Substitutions in a minibinder against an ASCH domain protein

The target was an ASCH domain-containing protein from Coriobacteriia: MKAISVLPIWGTFFLFGAKSIECRTWQTSHRGDLLICTSSRREPGGISGHAVCVAKLVDIVPFRKKHLELACMDEMPAKPSYAWILEDVRLIRPFPVKGKLRIYEVDEPVEVMSEPVANLSRRAEKEALDVINELYFPLVHFGDDPDARELWS

The starting design was an 82-residue minibinder: MKRKFFNKDEASLIMLAFNAVTFLIRRGDIDSLSDSSKEIIREFEDFLKEIDEKLYEELISHVKAGDEDGFHRFVFRFAQGR

A model of the two together, with the target as the first chain:
Amino acid sequence: MKAISVLPIWGTFFLFGAKSIECRTWQTSHRGDLLICTSSRREPGGISGHAVCVAKLVDIVPFRKKHLELACMDEMPAKPSYAWILEDVRLIRPFPVKGKLRIYEVDEPVEVMSEPVANLSRRAEKEALDVINELYFPLVHFGDDPDARELWS
Amino acid sequence: MKRKFFNKDEASLIMLAFNAVTFLIRRGDIDSLSDSSKEIIREFEDFLKEIDEKLYEELISHVKAGDEDGFHRFVFRFAQGR
């Protein structure tokens, strides 16, 4: 599956359906399923060094002001950039991955664990949140908080 | 409610608060939490109040009721701007 790497906090924020635009200075001809992986940097509230979700890459367009909110950005990028429009973000069973630059191939099987996280029914929302709590939050970096280790263990 | 823009620091606070408030609900006693968890909860309360007092009131209602599922759903919707 084609993959890209993002900062760990954005990997977590994707899971909540809060981010669906990625900003890059480069583009690809790839469309369809895109595995979202996280870099090795440790960030509070992030998951490092894992494949965390699958999205459908539906389009790449010039980055405009209207993309800022779904890209979770304060201001326009300093360089001419592209908005990667992602849809149907789905939870997976997360697995360790060594991230690479740009787009790369991940050969491990991907187990989808949810319907698309946007606009879920009440039942599907409960199921997605159960997956997040059981599979993802044990991997989240909460710093040295002893409460967090006990809660997710 | 229309979705508010969430930058990286706000996203971090939301994710840390998801954990810390869950722990508060499960233990039922804020004095049993670490100082780090207490500070995260206070920061999240202030963050919600700054956006809309009704969001803070909804958070408090879930915590008082011990409603973990309601709180989790609240954060999921809040992060999506719903």
């Amino acid at each position: 599956m084609k993959a890209i790497s993002v900062l760990p906090i954005w990997g977590t924020f994707f899971l909540f359906g809060a981010k669906s635009i990625e900003c890059r200075t480069w583009q690809t001809s790839h469309r369809g399923d895109l595995l979202i992986c996280t870099s090795s940097r440790r960030e509070p509230g992030g998951i490092s060094g894992h494949a965390v979700c699958v999205a459908k890459l539906v389009d790449i367009v010039p980055f405009r002001k209207k993309h800022l909110e779904l890209a979770c950005m304060d201001e326009m990028p300093a360089k001419p950039s592209y908005a990667w429009i992602l849809e149907d973000v789905r939870l997976i069973r997360p697995f360790p991955v060594k991230g690479k630059l740009r787009i790369y191939e991940v050969d491990e099987p991907v187990e989808v664990m949810s319907e698309p996280v946007a606009n879920l029914s009440r039942r599907a929302e409960k199921e997605a949140l159960d997956v997040i709590n059981e599979l993802y939050f044990p991997l989240v970096h909460f710093g040295d908080d002893p409460d967090a280790r006990e809660l997710w263990s | 409610m229309k979705r508010k823009f969430f930058n990286k620091d706000e996203a971090s606070l939301i994710m840390l608060a998801f954990n810390a408030v869950t722990f508060l609900i499960r233990r039922g006693d804020i004095d049993s939490l670490s100082d780090s968890s207490k500070e995260i909860i206070r920061e999240f309360e202030d963050f919600l109040k700054e956006i809309d007092e009704k969001l803070y009131e909804e958070l408090i209602s879930h915590v008082k009721a011990g409603d973990e599922d309601g709180f989790h759903r609240f954060v999921f919707r809040f992060a999506q701007g719903r």

The binder's first and fourth helices lay against a largely hydrophobic target surface around F13, F16, L129 and F137. To one side were the target's P44 and F142 and an acidic stretch with D145, D147 and E150; elsewhere the binder reached the target's E69, M73 and D74. All structures here were computed, and each change in binding is a prediction rather than a measurement. Every variant was built on the best design so far, the baseline, and compared with it.

The first variant combined M15->W, L16->I, S34->K and D69->Q, and was predicted to impair binding severely. The bulkier W15 reached target I132 and V140 but left F13, and the pose shifted. I16 kept target P44 but lost F142. K34 gave up the serine's hydrogen bonds to target D145 and D147 without forming a salt bridge, and Q69 lost the salt bridge to target K126. No single substitution could be blamed.

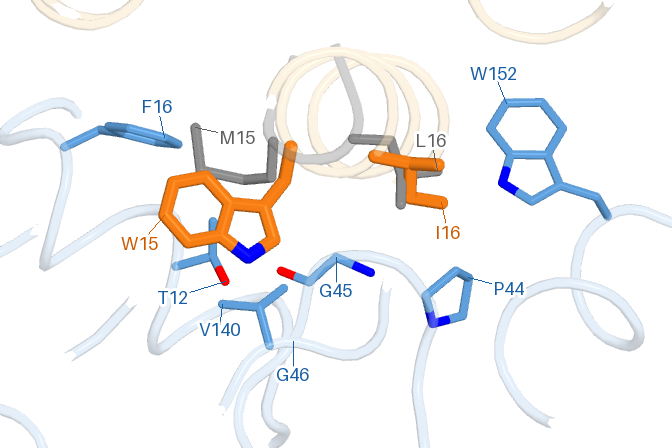
M15->W and L16->I near target F16, P44, G45 and V140, with old side chains gray, new ones orange and target residues blue. Dashes in these pictures mark polar contacts in a single prediction; a bond that most other predictions lack is treated as absent in the text.

F5->W, L16->N, L33->W and Q80->M together were also predicted to impair binding greatly. The variant could not be placed reliably on the target, so its contacts were unknown. In the baseline, L16 had rested against target P44 and F142, a poor setting for a polar asparagine. Q80 had hydrogen-bonded to the backbone of target F16 and V117, a role methionine is ill equipped to fill.

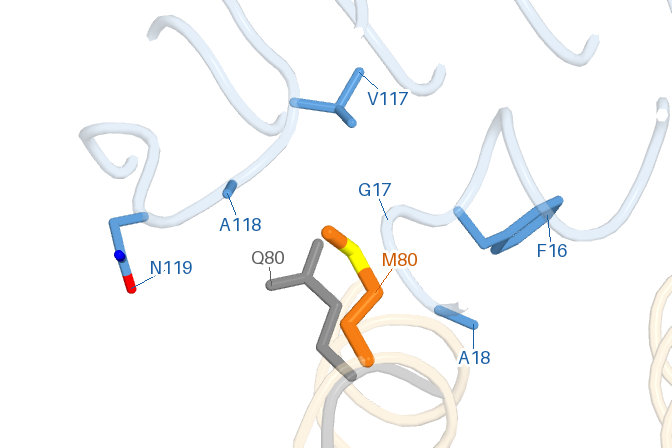
Q80->M, with the variant laid onto the earlier design's pose, near target F16, G17 and V117.

Next came L16->Y, F23->Y, R27->L and S34->Y, predicted to impair binding heavily. Y16 made new hydrogen bonds to the target backbone at G45 and from H141 to G143, but the other substituted residues all lost steady contact. With them went the salt bridges from R27 to target D147 and E150 and the hydrogen bonds from S34. Letting go of the acidic stretch may have outweighed any gain at position 16.

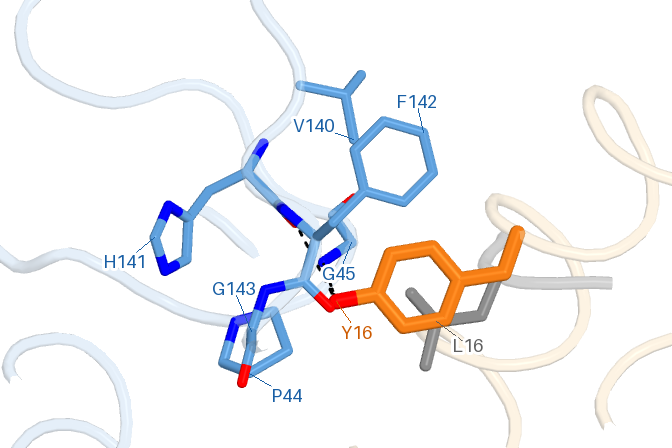
L16->Y beside target P44, G45, H141, F142 and G143.

F76->I on its own was predicted to impair binding. The phenylalanine on the fourth helix had spanned target F16, L120, E125 and L129, whereas isoleucine touched only L129. Hydrophobicity alone was apparently not enough, as the shorter, branched side chain lacked the ring's reach.

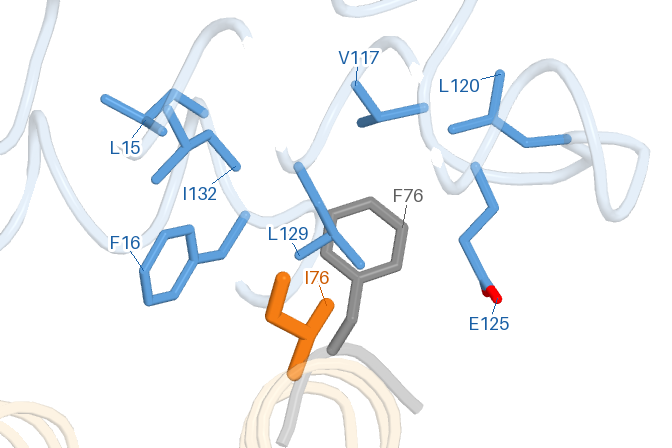
F76->I among target F16, L120, E125 and L129.

With H72->Q, binding was predicted to improve, and this variant became the baseline. Glutamine lay against target L129 and hydrogen-bonded to N133, just as histidine had. Small shifts appeared elsewhere, such as binder I14 meeting target F16, but the contacts did not clearly explain the gain.

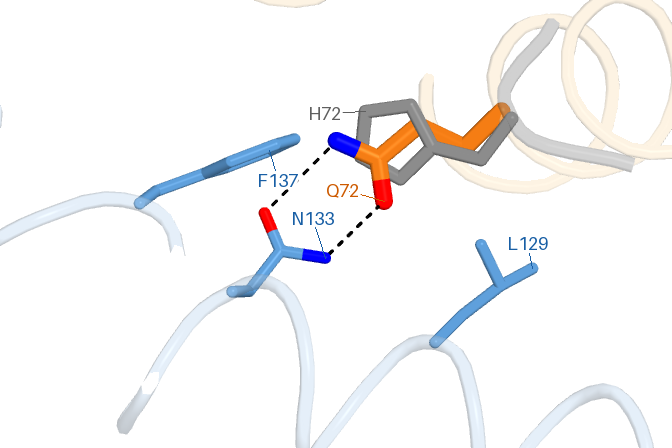
H72->Q beside target L129, N133 and F137.

The pair F23->A and A79->L was predicted to improve binding further and was carried forward. Alanine at 79 had touched only target F16, while leucine extended to F13 and A18 as well, plausibly filling spare room beside the aromatic rings. A23 only grazed target D147 and L151, where the phenylalanine had packed. The leucine was the likelier source of the gain, though neither was tried alone.

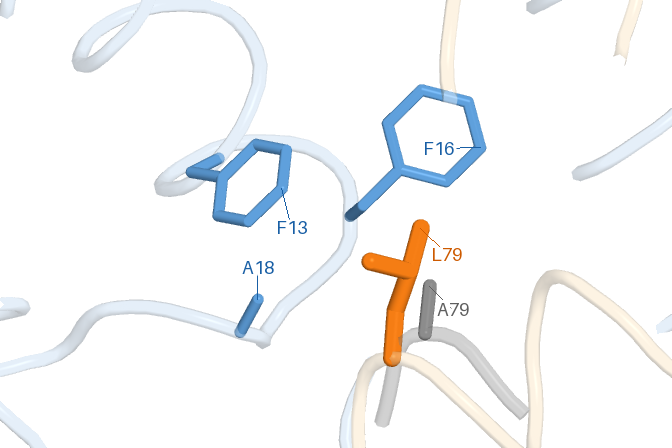
A79->L against target F13, F16 and A18.

D69->E was predicted to leave binding about the same, and the baseline stood. The longer glutamate still touched target K126 but no longer formed the salt bridge, suggesting that this ion pair contributed little.

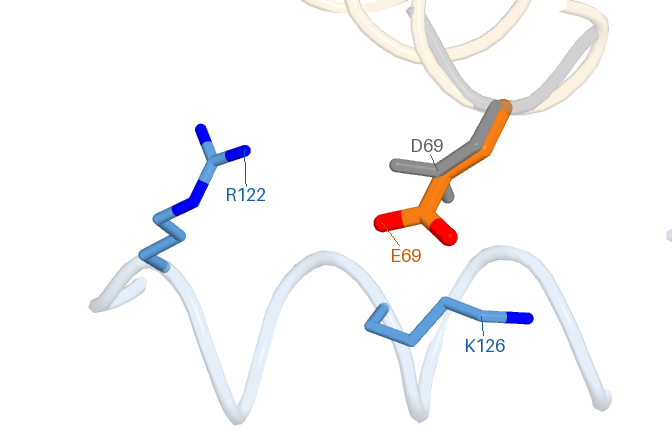
D69->E near target R122 and K126.

F18->W likewise made no appreciable difference to predicted binding and was not kept. Tryptophan retained the phenylalanine's contacts with target F16 and F137 and added L129. There seemed to be room for a larger ring, but no reward for it.

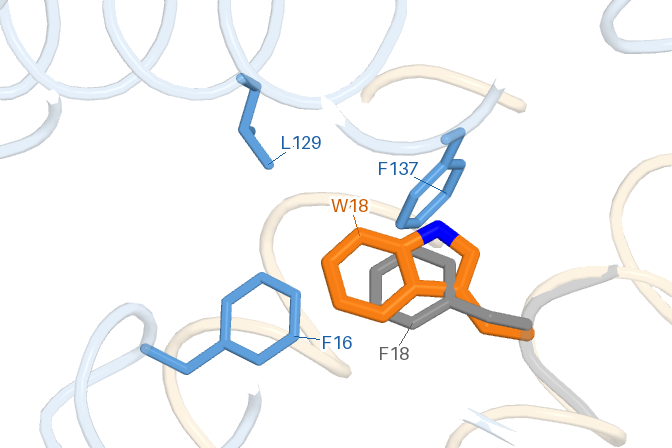
F18->W among target F16, L129 and F137.

A variant carrying R3->Q, F6->D, Q72->F and R77->H was predicted to impair binding. F72 spread across target F16, I132 and F137 but lost the hydrogen bond to N133. Q3 lost the arginine's salt bridge to target E69, and H77 replaced a salt bridge to target E125 with a hydrogen bond. D6 gave up packing on target F13 and put a negative charge near D74. The extra hydrophobic contact at 72 presumably could not offset these costs.

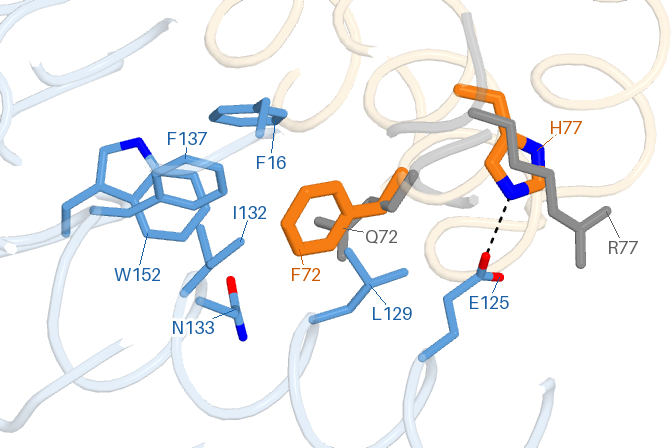
Q72->F and R77->H near target F16, E125, L129, N133 and F137.

Binding was also predicted to be impaired by S34->G with F76->M. Glycine kept the backbone hydrogen bond to target D147 but had no hydroxyl to offer D145 and D147. Methionine held on to target F16, E125 and L129 while losing L120 and I132. Either could have mattered, and like isoleucine, methionine covered less surface than the ring.

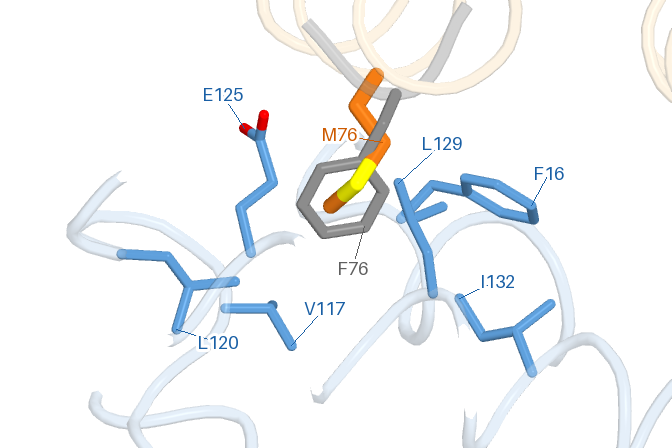
F76->M among target F16, L120, E125, L129 and I132.

The single substitution A11->W was predicted to impair binding sharply. Alanine had sat against target I9 and F13. Tryptophan added T12, F16 and A18, including a hydrogen bond to T12, but binder K8 lost its packing on target W10 and E43, and binder S12 its packing on P44. The large ring probably wedged this end of the first helix out of its seat, so that more contacts at one position made a poorer fit overall.

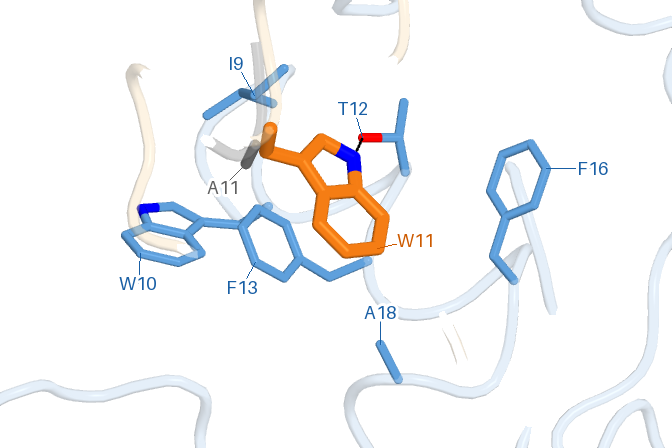
A11->W among target I9, W10, T12, F13, F16 and A18.

F5->I, K8->P, A17->G and F18->R came together, were predicted to improve binding, and became the new baseline. I5 kept target M73 and D74 and traded C72 for L68 and E69. P8 lay against target W10, losing the lysine's salt bridge to E43 but also removing a positive charge near R41. R18 still packed on target F16 and F137 and added a hydrogen bond to N133, a good use of a long aliphatic stem with a polar tip. Position 17 had no steady contact before or after. The credit belonged to the set as a whole.

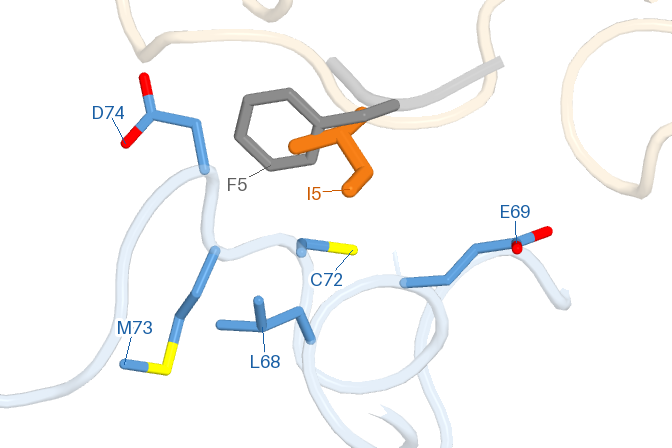
F5->I beside target L68, E69, C72, M73 and D74.

For N19->F, D69->E, F76->I and L79->I, the prediction was a large impairment of binding. F19 touched more of the target, including F137, D145 and D147, but lost the hydrogen bond to W152 and set a nonpolar ring beside acidic groups. I76 again covered less than phenylalanine, while I79 kept target F13 and F16. D69->E had been neutral alone and F76->I harmful, so position 76 likely accounted for part of the loss.

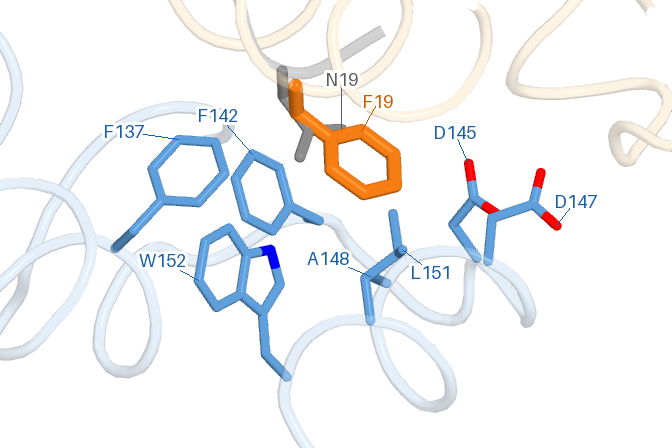
N19->F near target F137, F142, D145, D147 and W152.

I5->H with L79->H was predicted to impair binding greatly. H5 hydrogen-bonded to target D74 and the backbone of M73 but left L68 and E69. H79 kept target F16 and lost F13. A polar imidazole seemed a poor replacement for aliphatic packing at one or both sites.

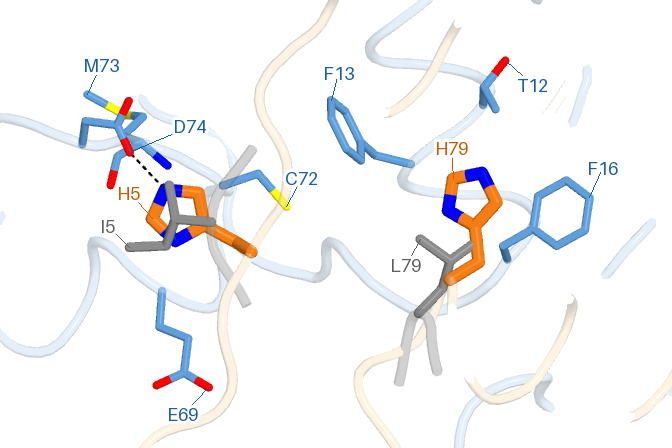
I5->H and L79->H near target F13, F16, E69, M73 and D74.

S12->G and D69->N were together predicted to impair binding. Serine had packed on target P44 and hydrogen-bonded to its backbone, whereas glycine only brushed it and may also have loosened the helix. N69 touched target K126 without a salt bridge. Since losing that bridge had been tolerated with glutamate, position 12 was the stronger suspect.

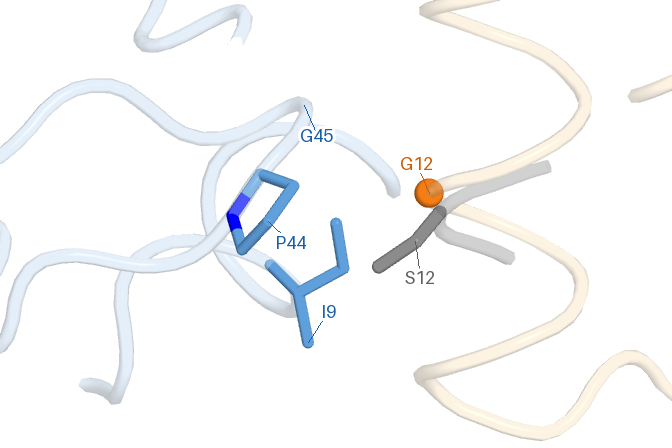
S12->G near target I9, P44 and G45.

The combination of I5->Y and L79->A was predicted to impair binding as well. Y5 retained only target E69, losing L68, M73 and D74, and alanine at 79 fell back to target F16 alone. This agreed with the earlier hint that leucine filled useful space, though the tyrosine could have shared the blame.

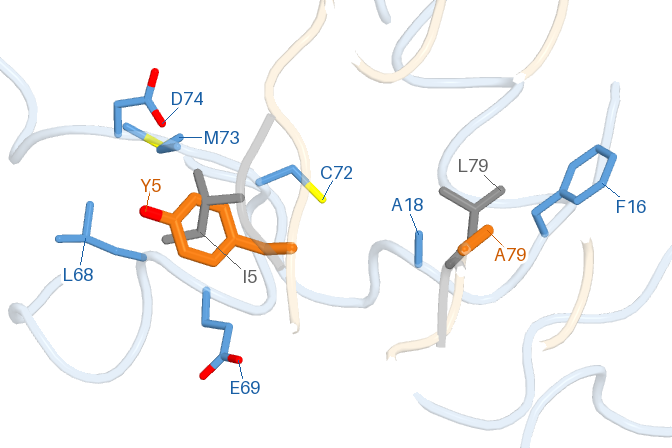
I5->Y and L79->A near target F16, L68, E69, M73 and D74.

The best design carried F5->I, K8->P, A17->G, F18->R, F23->A, H72->Q and A79->L. It had a confidently modelled interface and was predicted to bind far better than the start: MKRKIFNPDEASLIMLGRNAVTALIRRGDIDSLSDSSKEIIREFEDFLKEIDEKLYEELISHVKAGDEDGFQRFVFRFLQGR

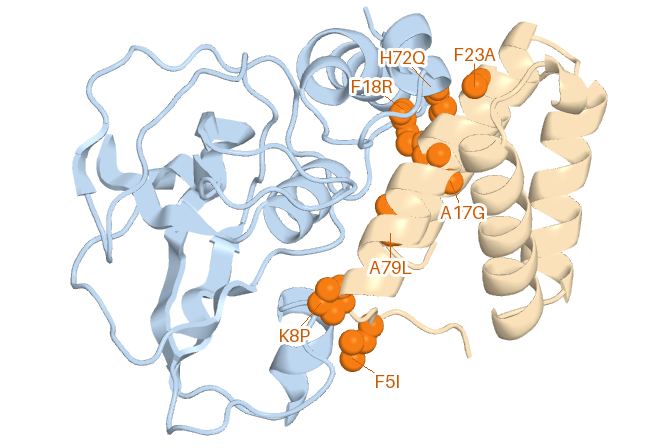
The final complex, with the target pale blue, the binder pale orange and the side chains that differ from the start as orange spheres.

The predictions favored a binder that covered the target's hydrophobic surface around F13, F16 and L129 with carefully sized side chains. Single substitutions gave the clearest evidence: phenylalanine over isoleucine at binder position 76, small alanine over tryptophan at 11, and glutamine over histidine at 72, facing target N133. Grouped substitutions, less conclusively, favored leucine at 79, isoleucine at 5, proline at 8 and arginine at 18, with M15 and L16 retained near the target's G45, P44 and F142.

Around that core, the favored designs kept polar partners: binder S12 and Q80 for the target backbone, N19 for target W152, S34 and R27 for the acidic stretch around target D147, and R77 for target E125. Neither the ring at binder 23 nor the salt bridge from binder 69 appeared essential. The predictions argued against bulk at 11, a smaller side chain at 76, polar residues in the hydrophobic patch at 79, and trading well-placed hydrogen bonds and charge pairs for more nonpolar contact.